The target was the enamine deaminase RidA from Hyphomicrobiales, and the sequence used may represent one domain of the protein. Its binding site consisted of a helical surface and an adjoining loop, against which a 64-residue minibinder laid a sheet of β-strands. Nothing was measured at the bench: all structures and all effects on binding described here were computed.

Target sequence: MMLERLNPASAPQPASAYSQAVAHSAGARRLVLSGQIGMTPGGEIVEGLEAQISQAFANFMAIVNAAGLGPEHVVKIVVYMVAGGDVAAYRRIRDKVFGAYPPASTYVVVAGLADPRFLFEVEGEAVG

Starting binder sequence: DLFERFLAVLSPEERESARALVEAAREAGDIVVFDSKGKSFTIMDERGRVSLYVLRDGRFERVN

The predicted pose of the binder on its target:
Amino acid sequence: MMLERLNPASAPQPASAYSQAVAHSAGARRLVLSGQIGMTPGGEIVEGLEAQISQAFANFMAIVNAAGLGPEHVVKIVVYMVAGGDVAAYRRIRDKVFGAYPPASTYVVVAGLADPRFLFEVEGEAVG
Amino acid sequence: DLFERFLAVLSPEERESARALVEAAREAGDIVVFDSKGKSFTIMDERGRVSLYVLRDGRFERVN
């Protein structure tokens, strides 16, 4: 299944490597992911913002892989960054994950996450 | 360097196992994330494929 990525000239162009919309056919199998944080599969919170971003995306993609899907199937991500976080580090890691397949994206700066040690969280969905 | 700290808690045999996998991943430009106890690491390649390696019997084995 190939997703349709839309960036119409009648709306602002994306500010970085994401899509303004991603469309898919009706009836596609839908994967809805719980938010992923910088925690290893063994339950350890990794230290440092870049490591937490990397681990959160690794967790996200491990779940996508378990459904038999890849980054080209990801429709939308929603990103929660604790204030003072490094947007450039997030963008570099996101771009490595998605490459030519930029999902729709929301980025929100938050005062905190469920545990004060969590610096970054990503949720989203995929189809296929 | 997080990789050097990961290696520091390992035996020479364990280090050799980790180096073989992690250096190849780094040369490929993959994302590598390490636990703090020297027991596992995760590699995510540029196609978004995730591999978890766990220390077993002196070497790191892929478990997924």
């Amino acid at each position: 299944m190939m997703l349709e990525r839309l960036n119409p000239a009648s709306a602002p162009q994306p500010a970085s490597a994401y899509s303004q919309a991603v469309a898919h056919s009706a009836g596609a199998r839908r994967l809805v992911l719980s938010g992923q944080i910088g925690m290893t599969p063994g339950g350890e919170i990794v230290e440092g913002l870049e490591a937490q971003i990397s681990q959160a995306f690794a967790n996200f993609m491990a779940i996508v892989n378990a459904a038999g899907l890849g980054p080209e199937h990801v429709v939308k991500i929603v990103v929660y960054m604790v204030a003072g976080g490094d947007v450039a580090a997030y963008r570099r890691i996101r771009d490595k994950v998605f490459g030519a397949y930029p999902p729709a994206s929301t980025y929100v700066v938050v005062a905190g996450l469920a545990d004060p040690r969590f610096l970054f969280e990503v949720e989203g969905e995929a189809v296929g | 360097d997080l990789f050097e700290r990961f290696l520091a808690v390992l035996s020479p045999e364990e280090r050799e196992s980790a180096r073989a996998l992690v250096e190849a991943a780094r040369e490929a430009g993959d994302i590598v994330v390490f636990d703090s106890k020297g027991k596992s690491f995760t590699i995510m390649d540029e196609r978004g494929r995730v591999s978890l390696y766990v220390l077993r019997d002196g070497r790191f084995e892929r478990v997924n």

In the starting model, binder M44 on strand 2 rested against target F57, A58, M61 and V97, and binder V50 on strand 3 against target A58, M61 and A62. Beside this nonpolar patch, the backbone of binder G48 and V50 hydrogen-bonded to target N65. Binder V33 on strand 1 lay over target S54 and Q55, and binder L52 met target P41. Two charged target residues completed the interface: K96, contacted by binder G29 and I31, and E44, contacted by binder S36 and K37 with binder D35 nearby. All replacements were made in the binder. Each variant was built on and compared with the parent sequence, meaning the best design up to that point.

The G48A variant was predicted to bind better than the starting design. Glycine at this strand 3 position had offered only a backbone hydrogen bond to target N65. Alanine kept that bond and set its methyl group against target M61, P71 and V97. The gain probably came from filling a small nonpolar space, although a less flexible backbone may also have helped. This variant became the parent sequence.

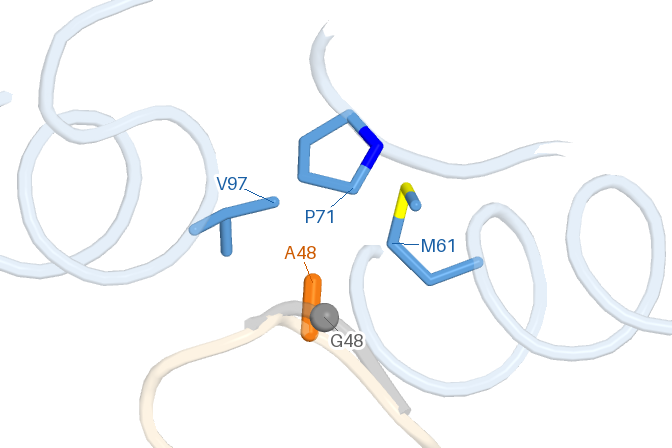
G48A beside target M61, P71 and V97, with the old side chain in gray, the new one in orange and target residues in blue. Throughout, dashed lines are the polar contacts of just the one model drawn; some don't hold up in repeat predictions, and the text doesn't count them.

M44Q was predicted to bind far worse and was discarded. The methionine had lain among target F57, A58, M61 and V97, whereas the glutamine variant could not be placed on the target with confidence. The two side chains are similar in length, which suggested that the difficulty was polarity: an amide buried among these residues would lose its water and find few hydrogen-bond partners.

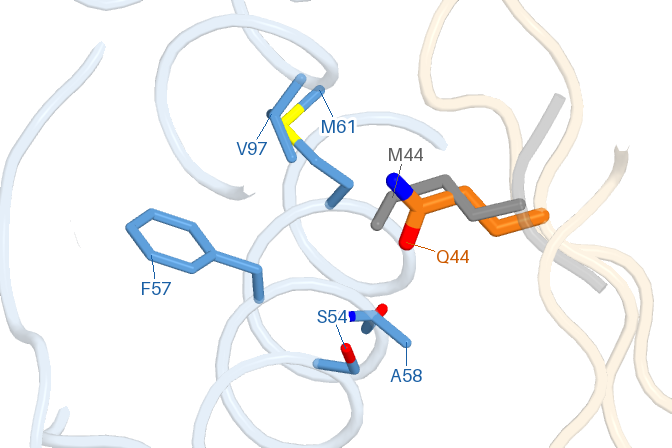
M44Q with target S54, F57, A58, M61 and V97.

T42L, on strand 2, left predicted binding about the same. Threonine had grazed target P41, Q55 and A58, and leucine made similarly faint contact with target Q55, A58 and N59. Elsewhere, binder D35 gained contact with target T40 and a hydrogen bond to the backbone of target G42. Against this, binder S36 lost a hydrogen bond to target E44, and binder V50 and L52 drew away from target A58 and P41, respectively. These shifts may have offset one another, and the parent sequence kept threonine.

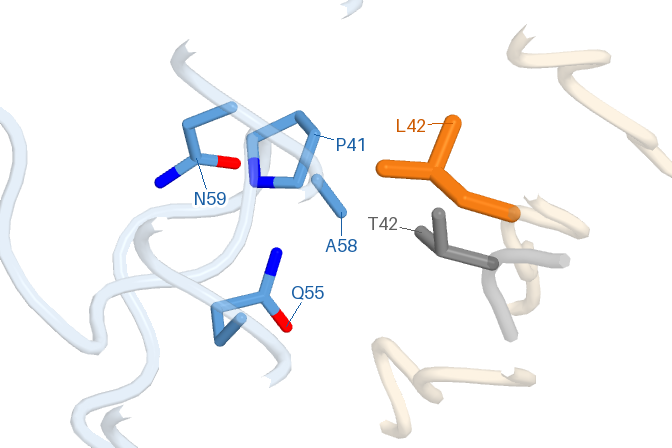
T42L with target P41, Q55, A58 and N59.

With V33S/V50F, the binder was predicted to bind far worse, and neither replacement was kept. Binder V33 had covered target S54 and Q55, and binder V50 had fitted against target A58, M61 and A62, but the variant gave no reliable complex. Serine may have removed useful nonpolar surface from strand 1, or phenylalanine may have been too bulky to fit between strand 3 and the target helix. Their contributions could not be separated.

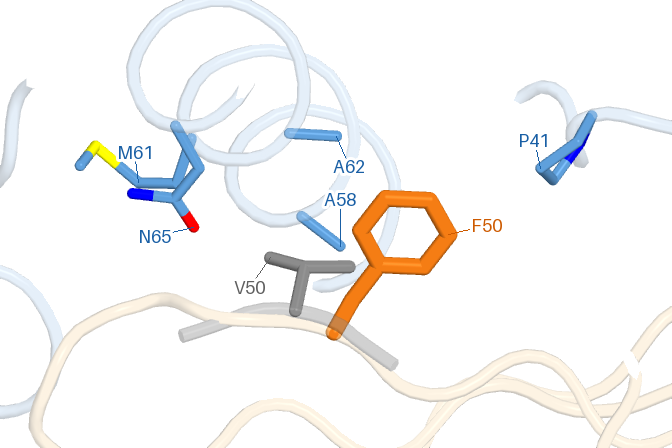
V50F with target P41, A58, M61, A62 and N65.

The single replacement V50R was also predicted to bind far worse. Valine had combined close nonpolar contacts with a backbone hydrogen bond to target N65, and with arginine the binder's placement became uncertain. A long, charged side chain was presumably a poor match for the surface formed by target A58, M61 and A62. Valine was retained.

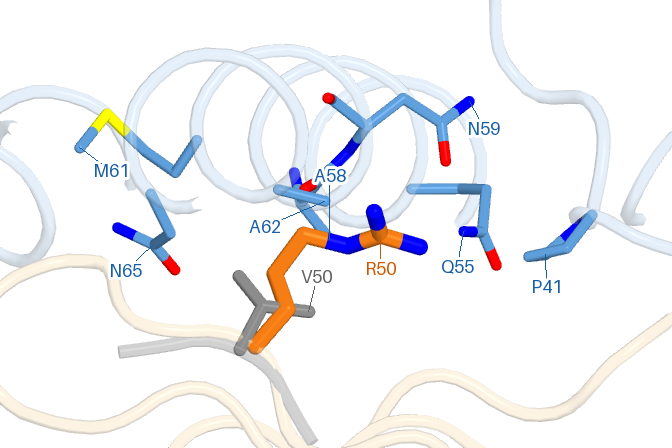
V50R laid onto the pose of the parent sequence, with target P41, Q55, A58, N59, M61, A62 and N65.

R5H/A48L gave a design predicted to bind far worse, which was set aside. In the parent sequence, R5 on helix 1 formed a salt bridge with target E47, and A48 nestled against target M61, P71 and V97. No dependable arrangement emerged for the variant. Leucine might have overfilled the space that accepted a methyl group, but this pair alone could not assign the loss to either replacement.

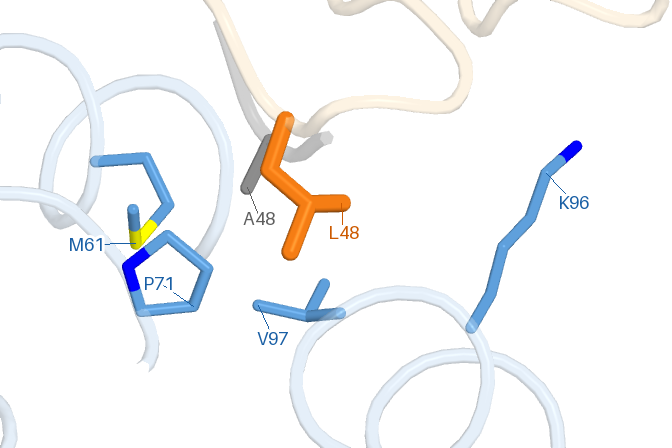
A48L with target M61, P71, K96 and V97.

Predicted binding was essentially unchanged by R5N. The salt bridge to target E47 disappeared, and asparagine formed no lasting contact in its place. That ion pair therefore seemed to contribute little, as is common for salt bridges exposed to water. The result also made A48L the likelier cause of the preceding loss, although histidine was not tested alone. R5N was not carried forward.

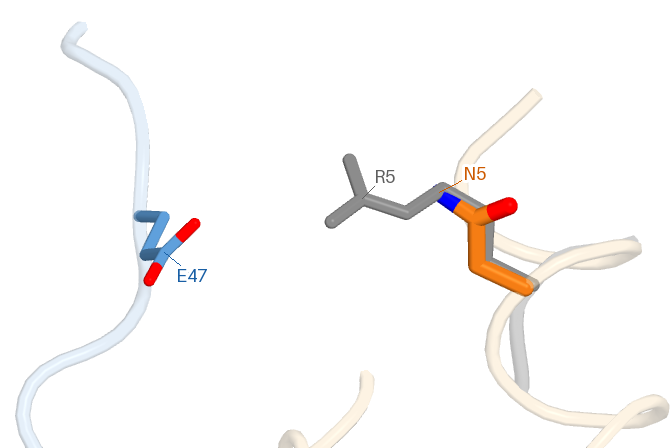
R5N with target E47.

The R5K/G29D variant was predicted to bind better. Binder K5 only brushed target E47, where arginine had formed a salt bridge. At binder loop position 29, aspartate preserved the backbone hydrogen bond to target K96 and added a salt bridge with the same lysine. This new charge pair, next to the contact made by binder I31, was a plausible source of the gain, but no variant isolated it. Both replacements joined G48A in the parent sequence.

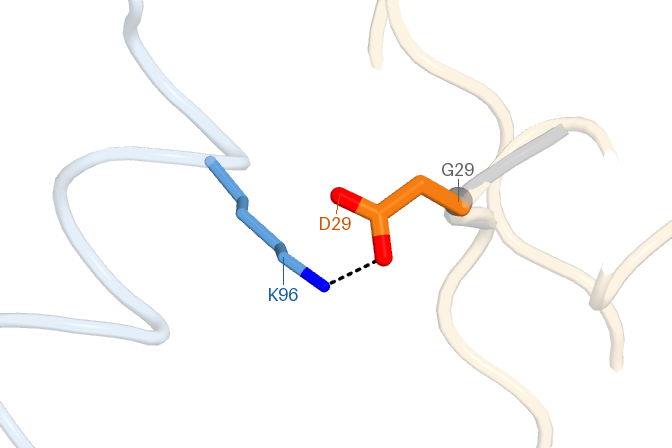
G29D with target K96.

M44V made little difference to predicted binding and was not adopted. The shorter valine reached only target A58, giving up the contacts with target F57, M61 and V97. The surroundings shifted much as they had with T42L: binder D35 gained contacts with target T40 and G42, including hydrogen bonds, while binder S36, V50 and L52 each lost a contact. Taken with M44Q, this suggested that nonpolar character mattered more than reach at this position, though the gains at the target loop may also have compensated.

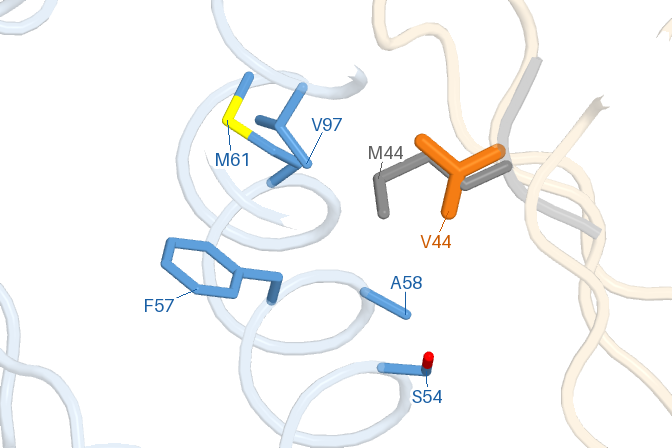
M44V with target S54, F57, A58, M61 and V97.

A48I was predicted to bind far worse, so alanine stayed. The contacts did not explain the loss: isoleucine still met target M61, P71 and V97, the backbone bond to target N65 persisted, and binder R49 even gained contact with that asparagine. One possibility, consistent with the variant containing A48L, was that the space accommodated a methyl group comfortably and a larger side chain only with strain.

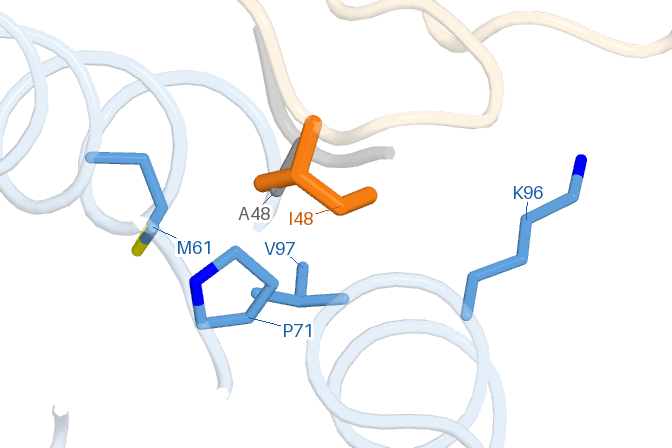
A48I with target M61, P71, K96 and V97.

With T42Q, the design was predicted to bind better. Where threonine had scarcely reached target Q55 and A58, glutamine lay against target P41 and hydrogen-bonded to target Q55. The improvement came despite the loss of the backbone bond from binder D29 to target K96 and of the contact between binder L52 and target P41. Since leucine had brought no benefit here in an earlier parent sequence, the useful feature was probably added reach ending in a polar group. T42Q was incorporated into the parent sequence.

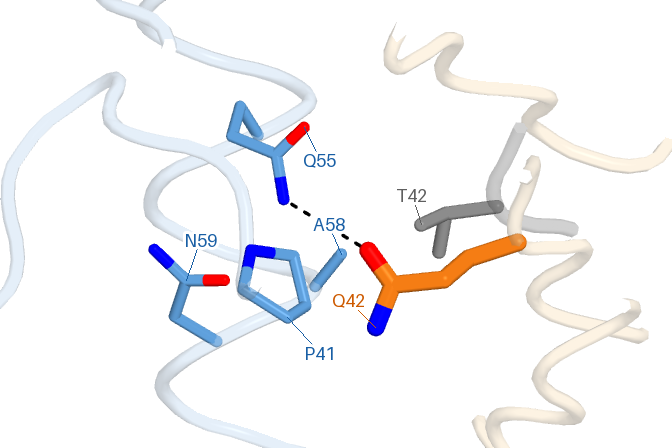
T42Q with target P41, Q55, A58 and N59.

The strand 1 replacement D35Y was predicted to bind far worse and was rejected. In the parent sequence, aspartate sat against target T40 and hydrogen-bonded to it, despite lying near the like charge of target E44. Tyrosine made only glancing contact with either residue. The large ring apparently could not reproduce the close polar fit of aspartate against the target loop.

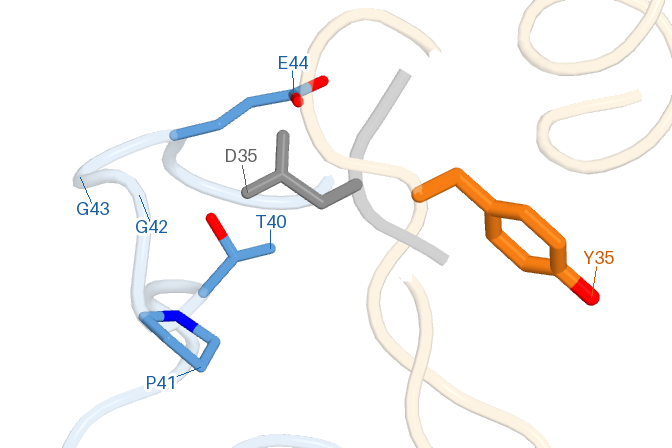
D35Y with target T40, P41, G42, G43 and E44.

E16A had no appreciable effect on predicted binding. Neither glutamate nor alanine at this helix 2 position made a steady contact with the target, which was consistent with the neutral result. The parent sequence was left as it was.

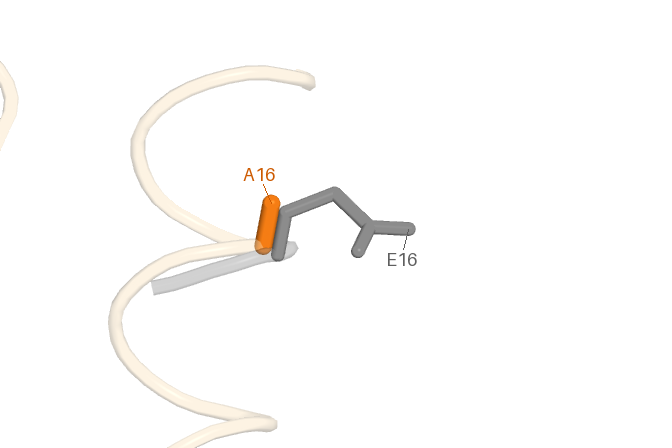
E16A, with no target residue near enough to be drawn.

The R47Y variant was likewise predicted to bind about as well as the parent sequence and was not taken forward. Arginine in this binder loop had only skimmed target P71, and tyrosine did the same. The position seemed too peripheral for an exchange of charge for aromatic surface to matter.

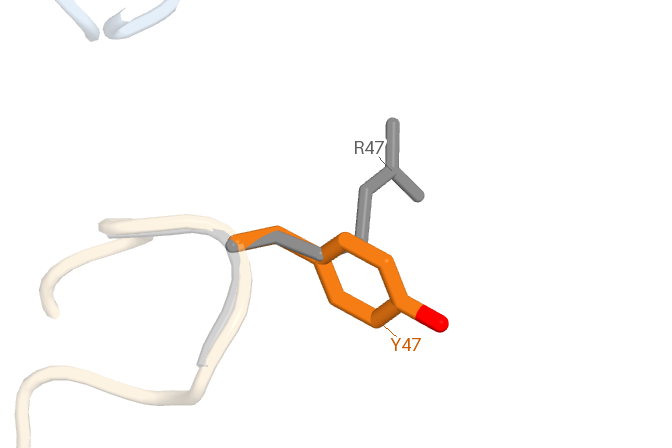
R47Y, with no target residue within drawing range.

V33F was predicted to bind far worse. Phenylalanine kept valine's contacts with target S54 and Q55 and extended to target A58. However, binder M44 lost contact with target F57 and A58, and binder D29 lost its salt bridge with target K96. The ring probably acted as a wedge, gaining contact locally while disturbing the fit of the rest of the sheet. Valine was kept.

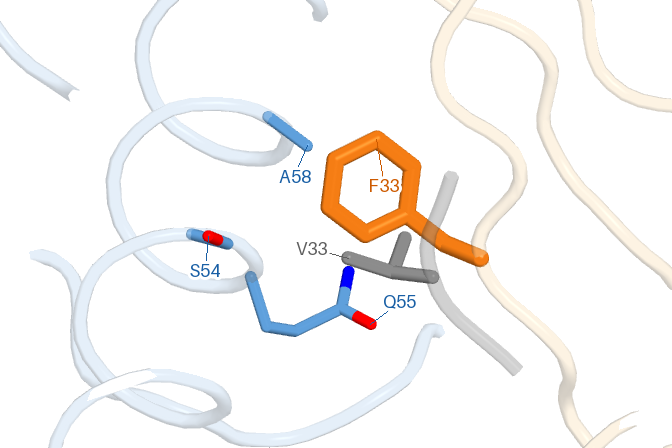
V33F with target S54, Q55 and A58.

D35N was predicted to bind worse, though less severely than D35Y, and was not retained. Asparagine preserved both the contact and the hydrogen bond with target T40 while removing the like charge near target E44, so the contacts did not account for the decline. Relieving an apparent repulsion was evidently no guarantee of a better prediction.

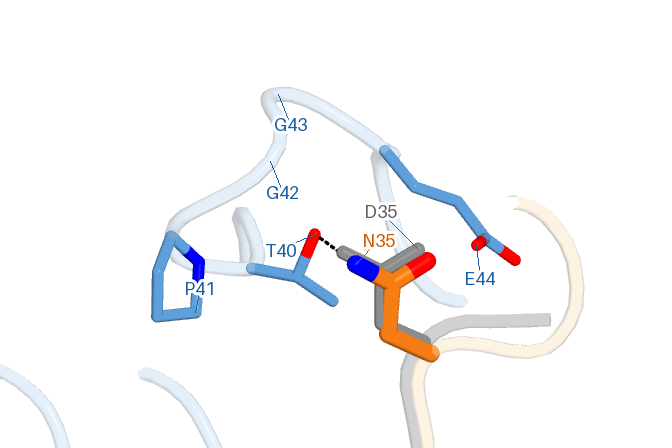
D35N with target T40, P41, G42, G43 and E44.

The best design overall carried R5K/G29D/T42Q/G48A. It was predicted to bind far better than the starting design, and its interface was modelled with confidence. In that model, binder K5 formed a salt bridge with target E47, which it had only brushed when first introduced.

Final binder sequence: DLFEKFLAVLSPEERESARALVEAAREADDIVVFDSKGKSFQIMDERARVSLYVLRDGRFERVN

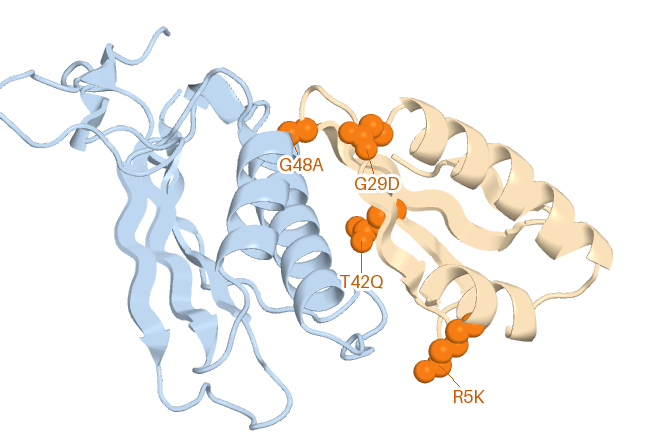
The whole final complex, with the target in pale blue, the binder in pale orange and the side chains that differ from the start as orange spheres.

Taken together, the predictions favored a binder sheet lying close against the target's helical surface, with modestly sized nonpolar side chains over target A58, M61, A62, P71 and V97 and backbone hydrogen bonds to target N65. On the binder, this meant alanine at position 48, which fared better than glycine or isoleucine, valine at 50, and methionine or valine at 44, together with valine at 33 over target S54 and Q55. Around this center, they favored well-matched polar groups: binder Q42 reaching target P41 and Q55, and binder D35 against target T40. Binder D29 opposite target K96 probably helped as well, although it was only tested together with R5K. The single replacements tried at binder positions 5, 16 and 47 made little difference. The changes to avoid, according to the predictions, were bulky side chains at binder positions 33, 35 and 48, a long charged one at 50, a polar one at 44, and loss of the carboxylate at 35.